Designing a minibinder against an Opitutaceae DUF6950 protein

The surface that the binder covers on this DUF6950 domain-containing protein from Opitutaceae spans one face of a helix and the neighbouring strands and loops, mixing aromatic, aliphatic and charged side chains. All structures and binding outcomes here are computed predictions, not measurements.

The target sequence is: MGAEVILHRRPEDWPKRLHEYLAEASRLSFAWGRHDCVHLAARWLERIGYAEPLAGLPSWKSELSAWRAMRARGGFEQAVADHVARLGCSAVPPLAGQRGDIALVAIPQGRKQALGIIDGVGVACAAPVGLGRVPVTAILRAWRT

The starting 73-residue minibinder is: QEEYFFYVGFRTPEELLEVLKELSKSPREEMKEFLRYQFRDSEEIDYLRSAAKSVDERDRAAFEFAFEILKED

Predicted complex (target, then binder):
Amino acid sequence: MGAEVILHRRPEDWPKRLHEYLAEASRLSFAWGRHDCVHLAARWLERIGYAEPLAGLPSWKSELSAWRAMRARGGFEQAVADHVARLGCSAVPPLAGQRGDIALVAIPQGRKQALGIIDGVGVACAAPVGLGRVPVTAILRAWRT
Amino acid sequence: QEEYFFYVGFRTPEELLEVLKELSKSPREEMKEFLRYQFRDSEEIDYLRSAAKSVDERDRAAFEFAFEILKED
């Protein structure tokens, strides 16, 4: 086991930060490249001390350009898994997910995936306006932040 | 909360038209791959059909090529 097994430690007030962050995000409207499921998660990571959580990802401004970015990285799931690992987030079993963790969830409609933040009632995901909640039973993968 | 299940693949006909116009500039294999990813089930295909009918007739050509590509398998 290498010397660098130290996981990112959340600031002591992270529960308050999560509450405040989700309240802020609930007032945003969806916009590819500014407020989408990747940017929702990235800004949460930034709020709890990760430096430049989007570093190494291209920018995008449309659904098509977002899809191209993920396709170039092996698809959305692979791109997310690789990127959060580079940031130092550890994979956890979906059933072990906790508030503040990042989760990849199944969207029954169209068999698609989204990225969100586990909170007290589900997985908070970017919605057309504000945040939606996906049941924790839809979590496919989760990462401890 | 039911609406958030559609937001990544469900948008206004005008927004979809913009995506299809952008897509039409792409290589054909990329067009096929994107369209098959975005329009997998009957509900999504029905939405594409409905959106095509709601735009001006001059813009329907953008939707017609998408249907042609989706039929290719």

Each variant is made from the best design so far, called the template, and compared with it. Mutated residues always belong to the binder, and their contact partners to the target.

The first variant combines Tyr7Leu, Phe34Pro, Arg40Asn and Glu43Tyr. Tyr7 rests on the target's Ala126 and Ala127, Phe34 on Glu63, Leu64 and Trp67, Arg40 grazes Gly110 and Arg111, and Glu43 hydrogen-bonds to Gln109. It seems from the prediction that this variant binds far less strongly than the template. No reliable pose emerges. Proline inside the binder's second helix is a plausible cause, removing an aromatic contact and a backbone hydrogen-bond donor, but the four effects cannot be separated.

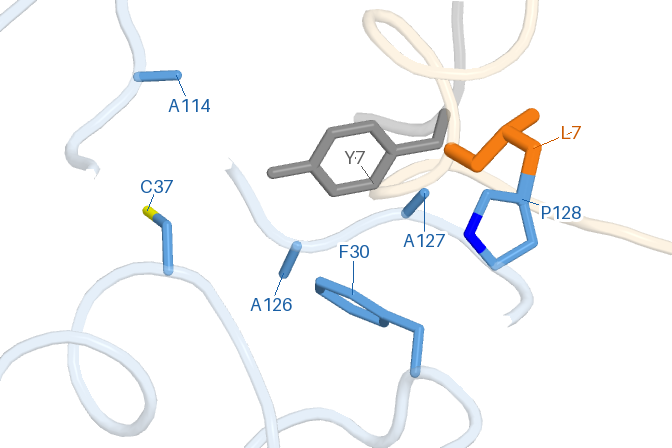
Tyr7Leu near target Phe30, Ala126 and Ala127, with the old side chain gray, the new one orange and target residues blue. The close-ups each come from a single predicted structure, whose polar contacts are dashed; the description keeps to bonds found in a majority of the models.

Next come Phe5Gly and Tyr37Phe. Phe5, in the N-terminal loop, lies against target Ile107 and Val134, and Tyr37, in the second helix, against Trp67. The binder with both mutations is a stronger predicted hit, and becomes the template. Phe37 keeps the Trp67 contact, while Gly5 only brushes Phe76 and Gln113. The pose shifts, and binder Phe6 gains contacts with Trp32, Cys37 and Val38. Glycine's flexibility may let the neighbouring ring settle into this hydrophobic patch, though this variant alone cannot assign credit.

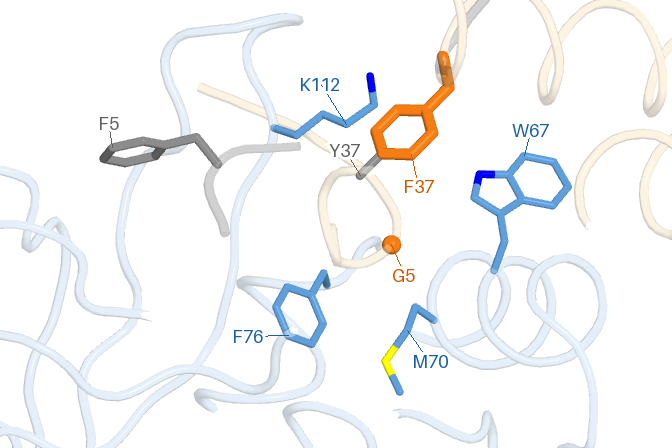
Phe5Gly and Tyr37Phe with target Trp67, Met70, Phe76 and Lys112, the old binder overlaid on the new pose.

Glu3Lys, Phe6Leu, Glu22His and Gln38Phe are applied together. Glu3 pairs backbone to backbone with target Phe76, and Phe6 nestles among Trp32, Trp60, Met70 and their neighbours. Glu22 hydrogen-bonds to Ser62 and touches Leu64, while Gln38 hydrogen-bonds to Glu63 and, through backbone, to Lys112. With these mutations, contact with the target should weaken sharply. The binder has no dependable placement, perhaps because a well-surrounded ring and several polar groups go at once.

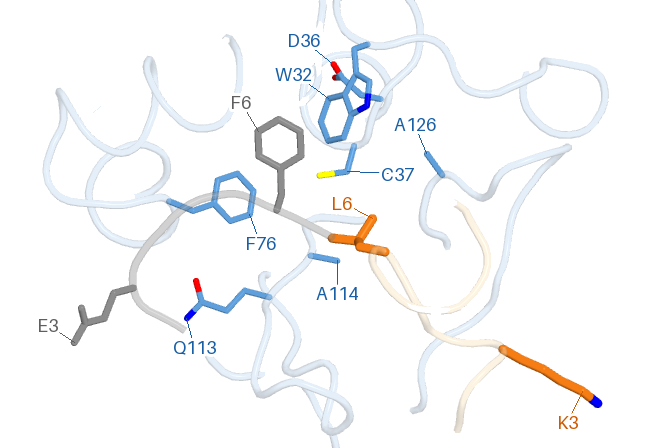
Phe6Leu and Glu3Lys near target Trp32, Cys37 and Phe76, the variant overlaid on the earlier pose.

Arg11Tyr replaces a loop residue that forms a salt bridge with target Glu63. Relative to the template, it makes a much poorer predicted binder. Tyr11 still touches and hydrogen-bonds to Glu63, but the charge pairing is gone, as is the bond from binder Asp41 to the Gly110 backbone. In this setting, a neutral hydroxyl apparently does not make up for those losses.

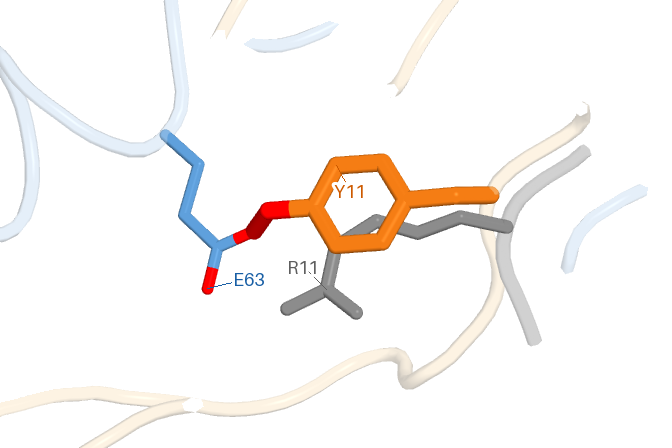
Arg11Tyr beside target Glu63.

Tyr7Gln is paired with Glu33Asn. Tyr7 now touches target Ile107 and pairs with the Gln113 backbone; Glu33 lies against Trp67 and forms a salt bridge with Arg71. This mutant should bind far less avidly than the template. Gln7 keeps the backbone bond and touches Ala114, while Asn33 keeps its neighbours without the salt bridge. In the shifted pose, binder Phe6 leaves Trp60 and Arg11 approaches the like-charged Lys112. Either mutation could be responsible, and a new salt bridge from Glu22 to Arg68 evidently does not compensate.

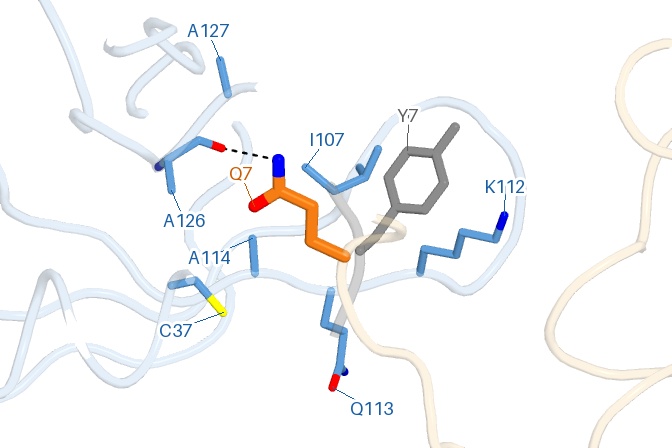
Tyr7Gln among target Ile107, Gln113 and Ala114.

Arg11Lys changes the basic side chain that pairs with target Glu63. In the model, it probably leaves the binder holding the target less tightly. Lys11 keeps the salt bridge but no longer packs against Glu63; binder Phe6 also loses Met70, and Asp41 its bond to Gly110. Charge alone therefore seems not to explain what arginine's broad, flat end contributes here.

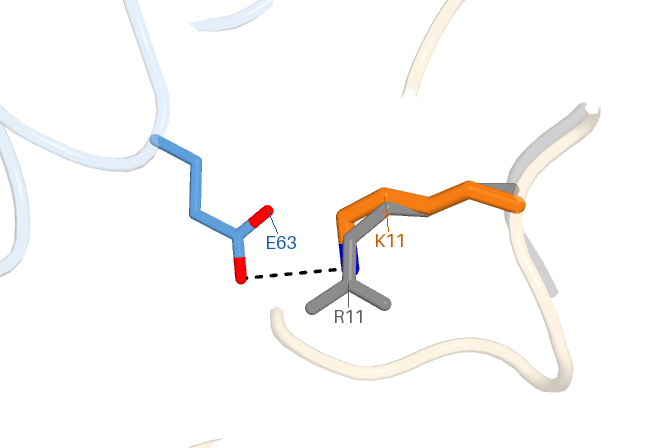
Arg11Lys beside target Glu63.

Glu30Tyr alters a residue of the second helix that lies against target Trp67 and Arg68 and forms a salt bridge with the latter. The variant is predicted to bind far less strongly than the template. No trustworthy pose is found. An aromatic ring can stack on arginine, but here it seems a poor substitute for the opposite charge.

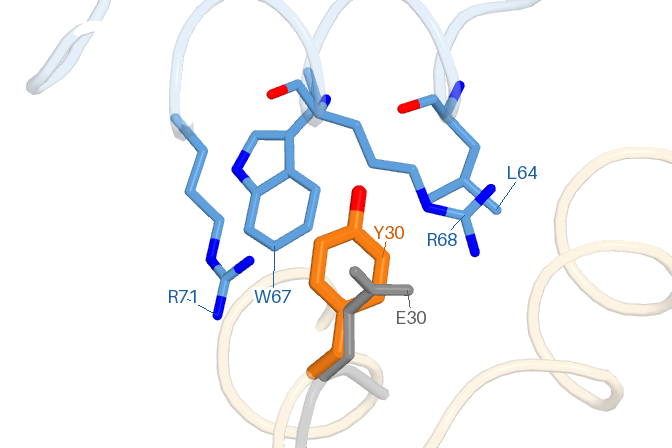
Glu30Tyr near target Trp67, Arg68 and Arg71, the variant overlaid on the earlier pose.

Gly5Phe restores the starting residue where glycine just skims target Phe76 and Gln113. This binder is a weaker predicted hit than the template. Phe5 reaches Cys125, Gly132 and Val134, but the pose moves and binder Phe6 loses Val38, Trp60 and Met70. Because Phe37 is retained, this isolates a benefit of Gly5, probably in letting the loop seat its neighbour.

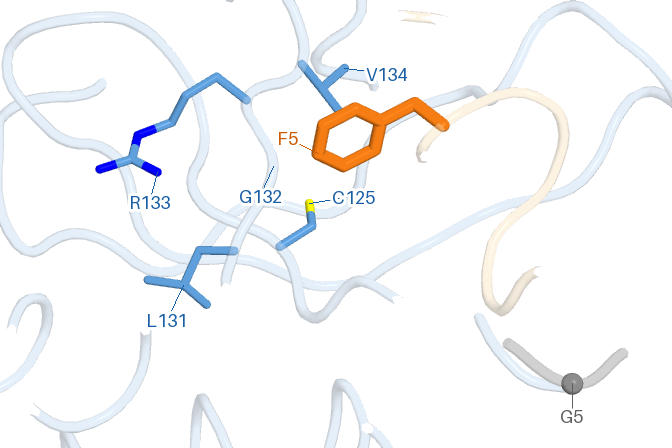
Gly5Phe near target Cys125, Gly132 and Val134, the old binder overlaid on the new pose.

Glu30Asn puts a shorter, neutral side chain in place of the acid that meets target Trp67 and Arg68. Contact with the target should weaken greatly. The complex has no well-defined pose. Since bulky tyrosine and small, polar asparagine fare alike, the missing carboxylate is the simplest explanation.

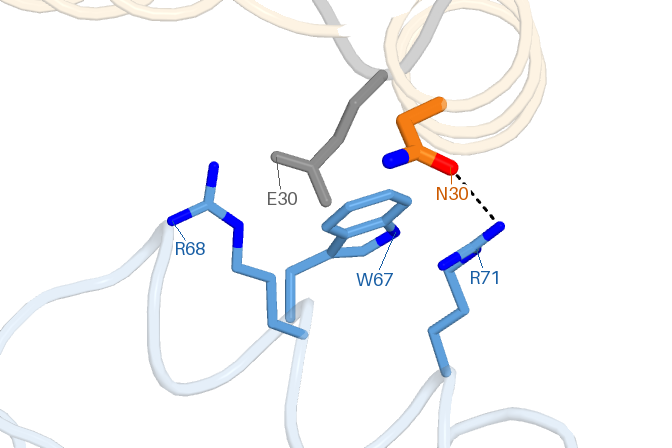
Glu30Asn near target Trp67, Arg68 and Arg71.

Glu3Ser, Arg11Tyr, Gln38Leu and Asp41Ser come as a group. Glu3 bonds to the backbone of target Phe76, Arg11 pairs with Glu63, Gln38 hydrogen-bonds to Glu63 and Lys112, and Asp41 to the Gly110 backbone. Together they make a better predicted binder, and all four enter the template. In the shifted pose, Tyr11 hydrogen-bonds to both Trp32 and Glu63, and binder Arg40 gains a backbone hydrogen bond with Arg111. Ser3 has no stable partner, Leu38 and Ser41 make only glancing contact, and Phe6 gives up Cys37, Val38 and Trp60. Arg11Tyr was unfavourable alone, so its effect appears to depend on its surroundings, and no single mutation can take the credit.

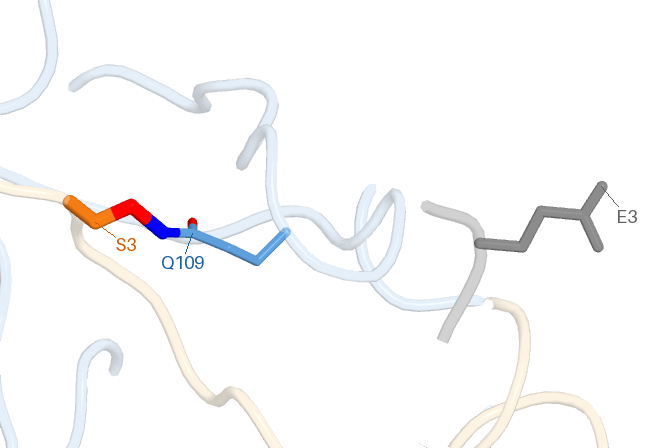
Glu3Ser with target Gln109, the old binder overlaid on the new pose.

Glu22Leu is combined with Glu30Tyr. Glu22, in the first helix, still meets target Ser62 and Leu64, and Glu30 now pairs with both Arg68 and Arg71. The mutant should bind far less avidly than the template. It cannot be placed with confidence, as with Glu30Tyr alone, so it says little about position 22.

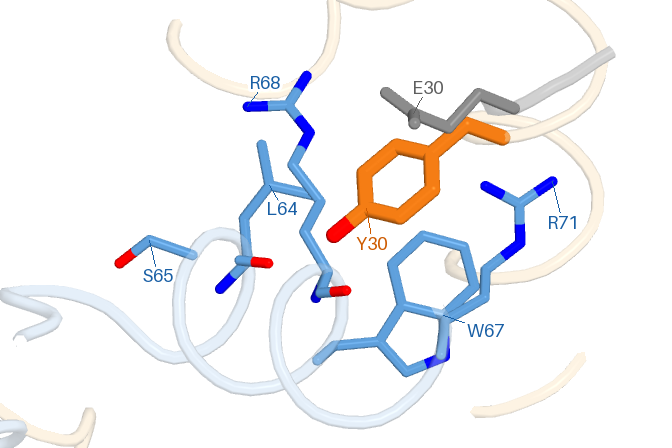
Glu30Tyr near target Leu64, Trp67, Arg68 and Arg71, the variant overlaid on the earlier pose.

Arg40Asp reverses the charge of a loop residue that has a backbone hydrogen bond with target Arg111 and sits close to its positive side chain. The prediction leaves the binder holding the target about as tightly, and the template is unchanged. Asp40 forms salt bridges with Arg111 and Lys112. As the pose shifts, binder Phe10 gains Phe30, Phe37 and Leu38 gain backbone bonds with Lys112, and Tyr4 loses Ile107. The contacts do not explain why better charge matching brings no clear gain.

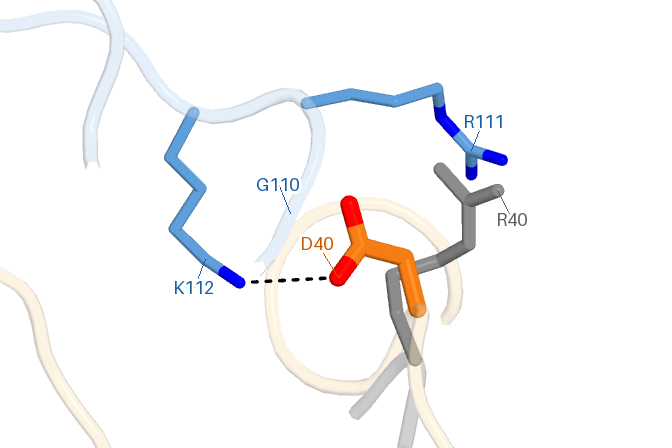
Arg40Asp beside target Gly110, Arg111 and Lys112.

Leu23Ala trims a first-helix side chain that rests on target Leu64. The variant seems, as modelled, to bind more strongly, and becomes the template. Ala23 hardly reaches Leu64, but binder Tyr7 gains Gln109 and Leu38 a backbone bond with Lys112, while Phe37 stops packing against Lys112. The benefit is probably indirect, with the smaller residue letting the helices settle more comfortably.

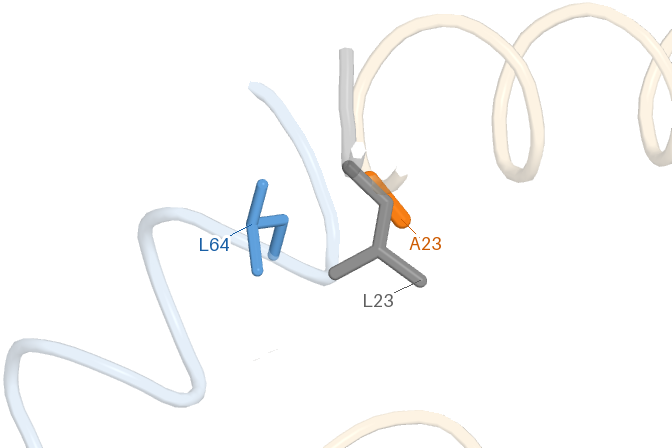
Leu23Ala beside target Leu64.

Tyr4Asn changes a loop residue whose ring lies on target Val134. The resulting binder is a weaker predicted hit than the template. Asn4 finds no lasting partner and the pose shifts, suggesting that the ring helps hold the N-terminal loop against this hydrophobic strand residue.

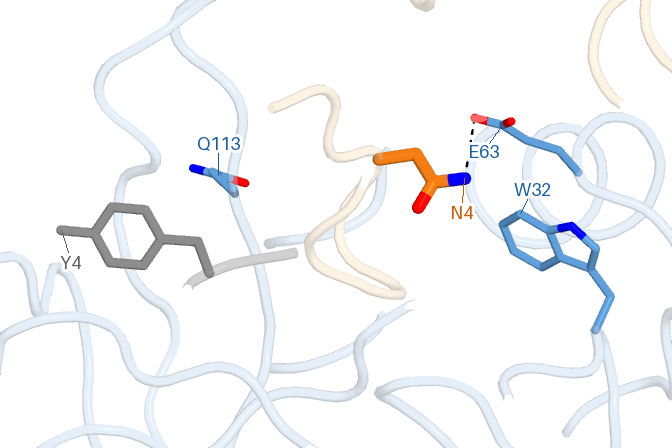
Tyr4Asn with target Trp32, Glu63 and Gln113, the old binder overlaid on the new pose.

Glu44Val affects a third-helix residue that only lightly touches target Gln109, Gly110 and Lys112. Contact with the target should weaken greatly. Val44 makes no consistent contact and the pose changes: binder Val8 gains Glu63 and Lys112, but Tyr7 loses Gln109, Tyr11 its bond to Trp32, and Glu22 its bond to Ser62. Glu44's slight contacts do not explain so large an effect; the loss of charge near Lys112, or valine's poor fit in helices, may contribute.

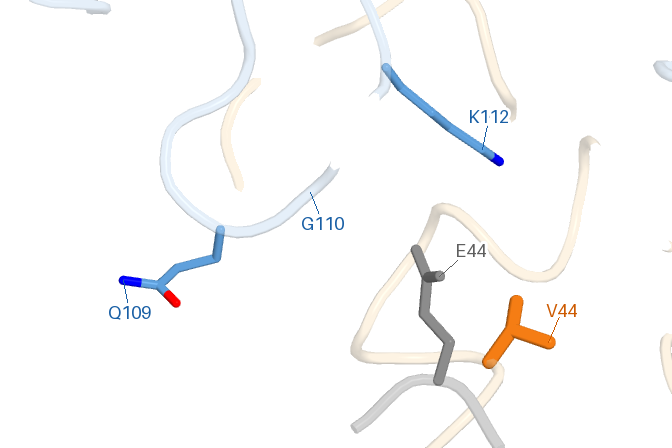
Glu44Val near target Gln109, Gly110 and Lys112.

Glu22Ser is paired with Glu30Met. Glu22 meets target Ser62 and Leu64, while Glu30 lies against Trp67 and pairs with Arg68 and Arg71. These mutations make a much poorer predicted binder than the template. No convincing pose results. Methionine offers glutamate's reach without its charge, which fits the other results at position 30, although Ser22 may share the blame.

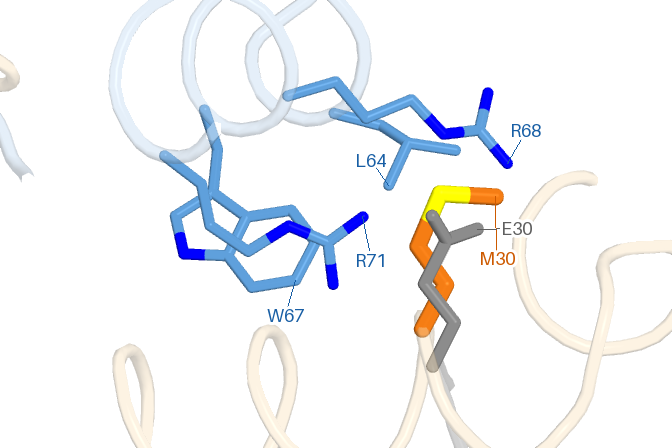
Glu30Met near target Trp67, Arg68 and Arg71, the variant overlaid on the earlier pose.

The best design overall carries Glu3Ser, Phe5Gly, Arg11Tyr, Leu23Ala, Tyr37Phe, Gln38Leu and Asp41Ser. It has a confidently modelled interface and is predicted to bind far better than the start.

Its sequence is: QESYGFYVGFYTPEELLEVLKEASKSPREEMKEFLRFLFRSSEEIDYLRSAAKSVDERDRAAFEFAFEILKED

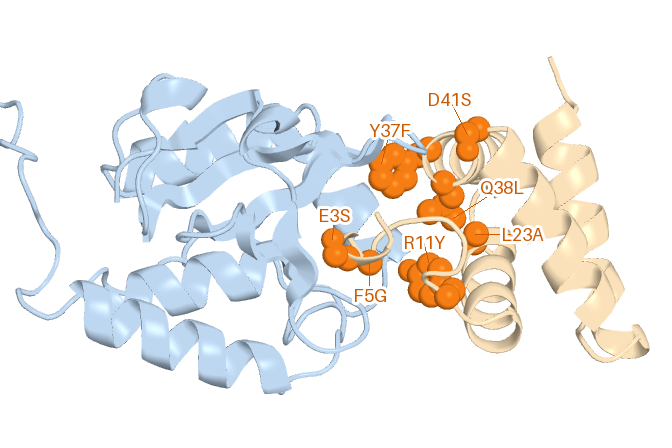
The final complex, with the target pale blue, the binder pale orange and side chains that differ from the start as orange spheres.

The predictions favor a binder that meets the target's helix with acids and aromatic rings. Binder Glu30, facing Arg68 and Arg71, is the best-supported requirement, since every replacement tried loses a reliable pose. Glu33 also pairs with Arg71, Phe34 and Phe37 cover Trp67, and Glu22 bonds to Ser62, though none of these is tested alone. In the binder's N-terminal loop, the predictions favor rings that reach the target, with Tyr4 on Val134 and, less directly tested, Phe6 on Phe30, Tyr7 on Gln109 and Phe10 on Pro128. Position 11 supplies a hydrogen-bond donor to Glu63, with tyrosine favored over arginine only in the company of Ser3, Leu38 and Ser41.

Small residues are favored at binder positions 5 and 23, even at the cost of direct contacts, and position 40 accepts either arginine or aspartate. The changes to avoid are neutralizing Glu30, swapping Tyr4 for a small polar residue, restoring bulk at position 5, putting valine in place of Glu44 and, probably, placing proline in the second helix.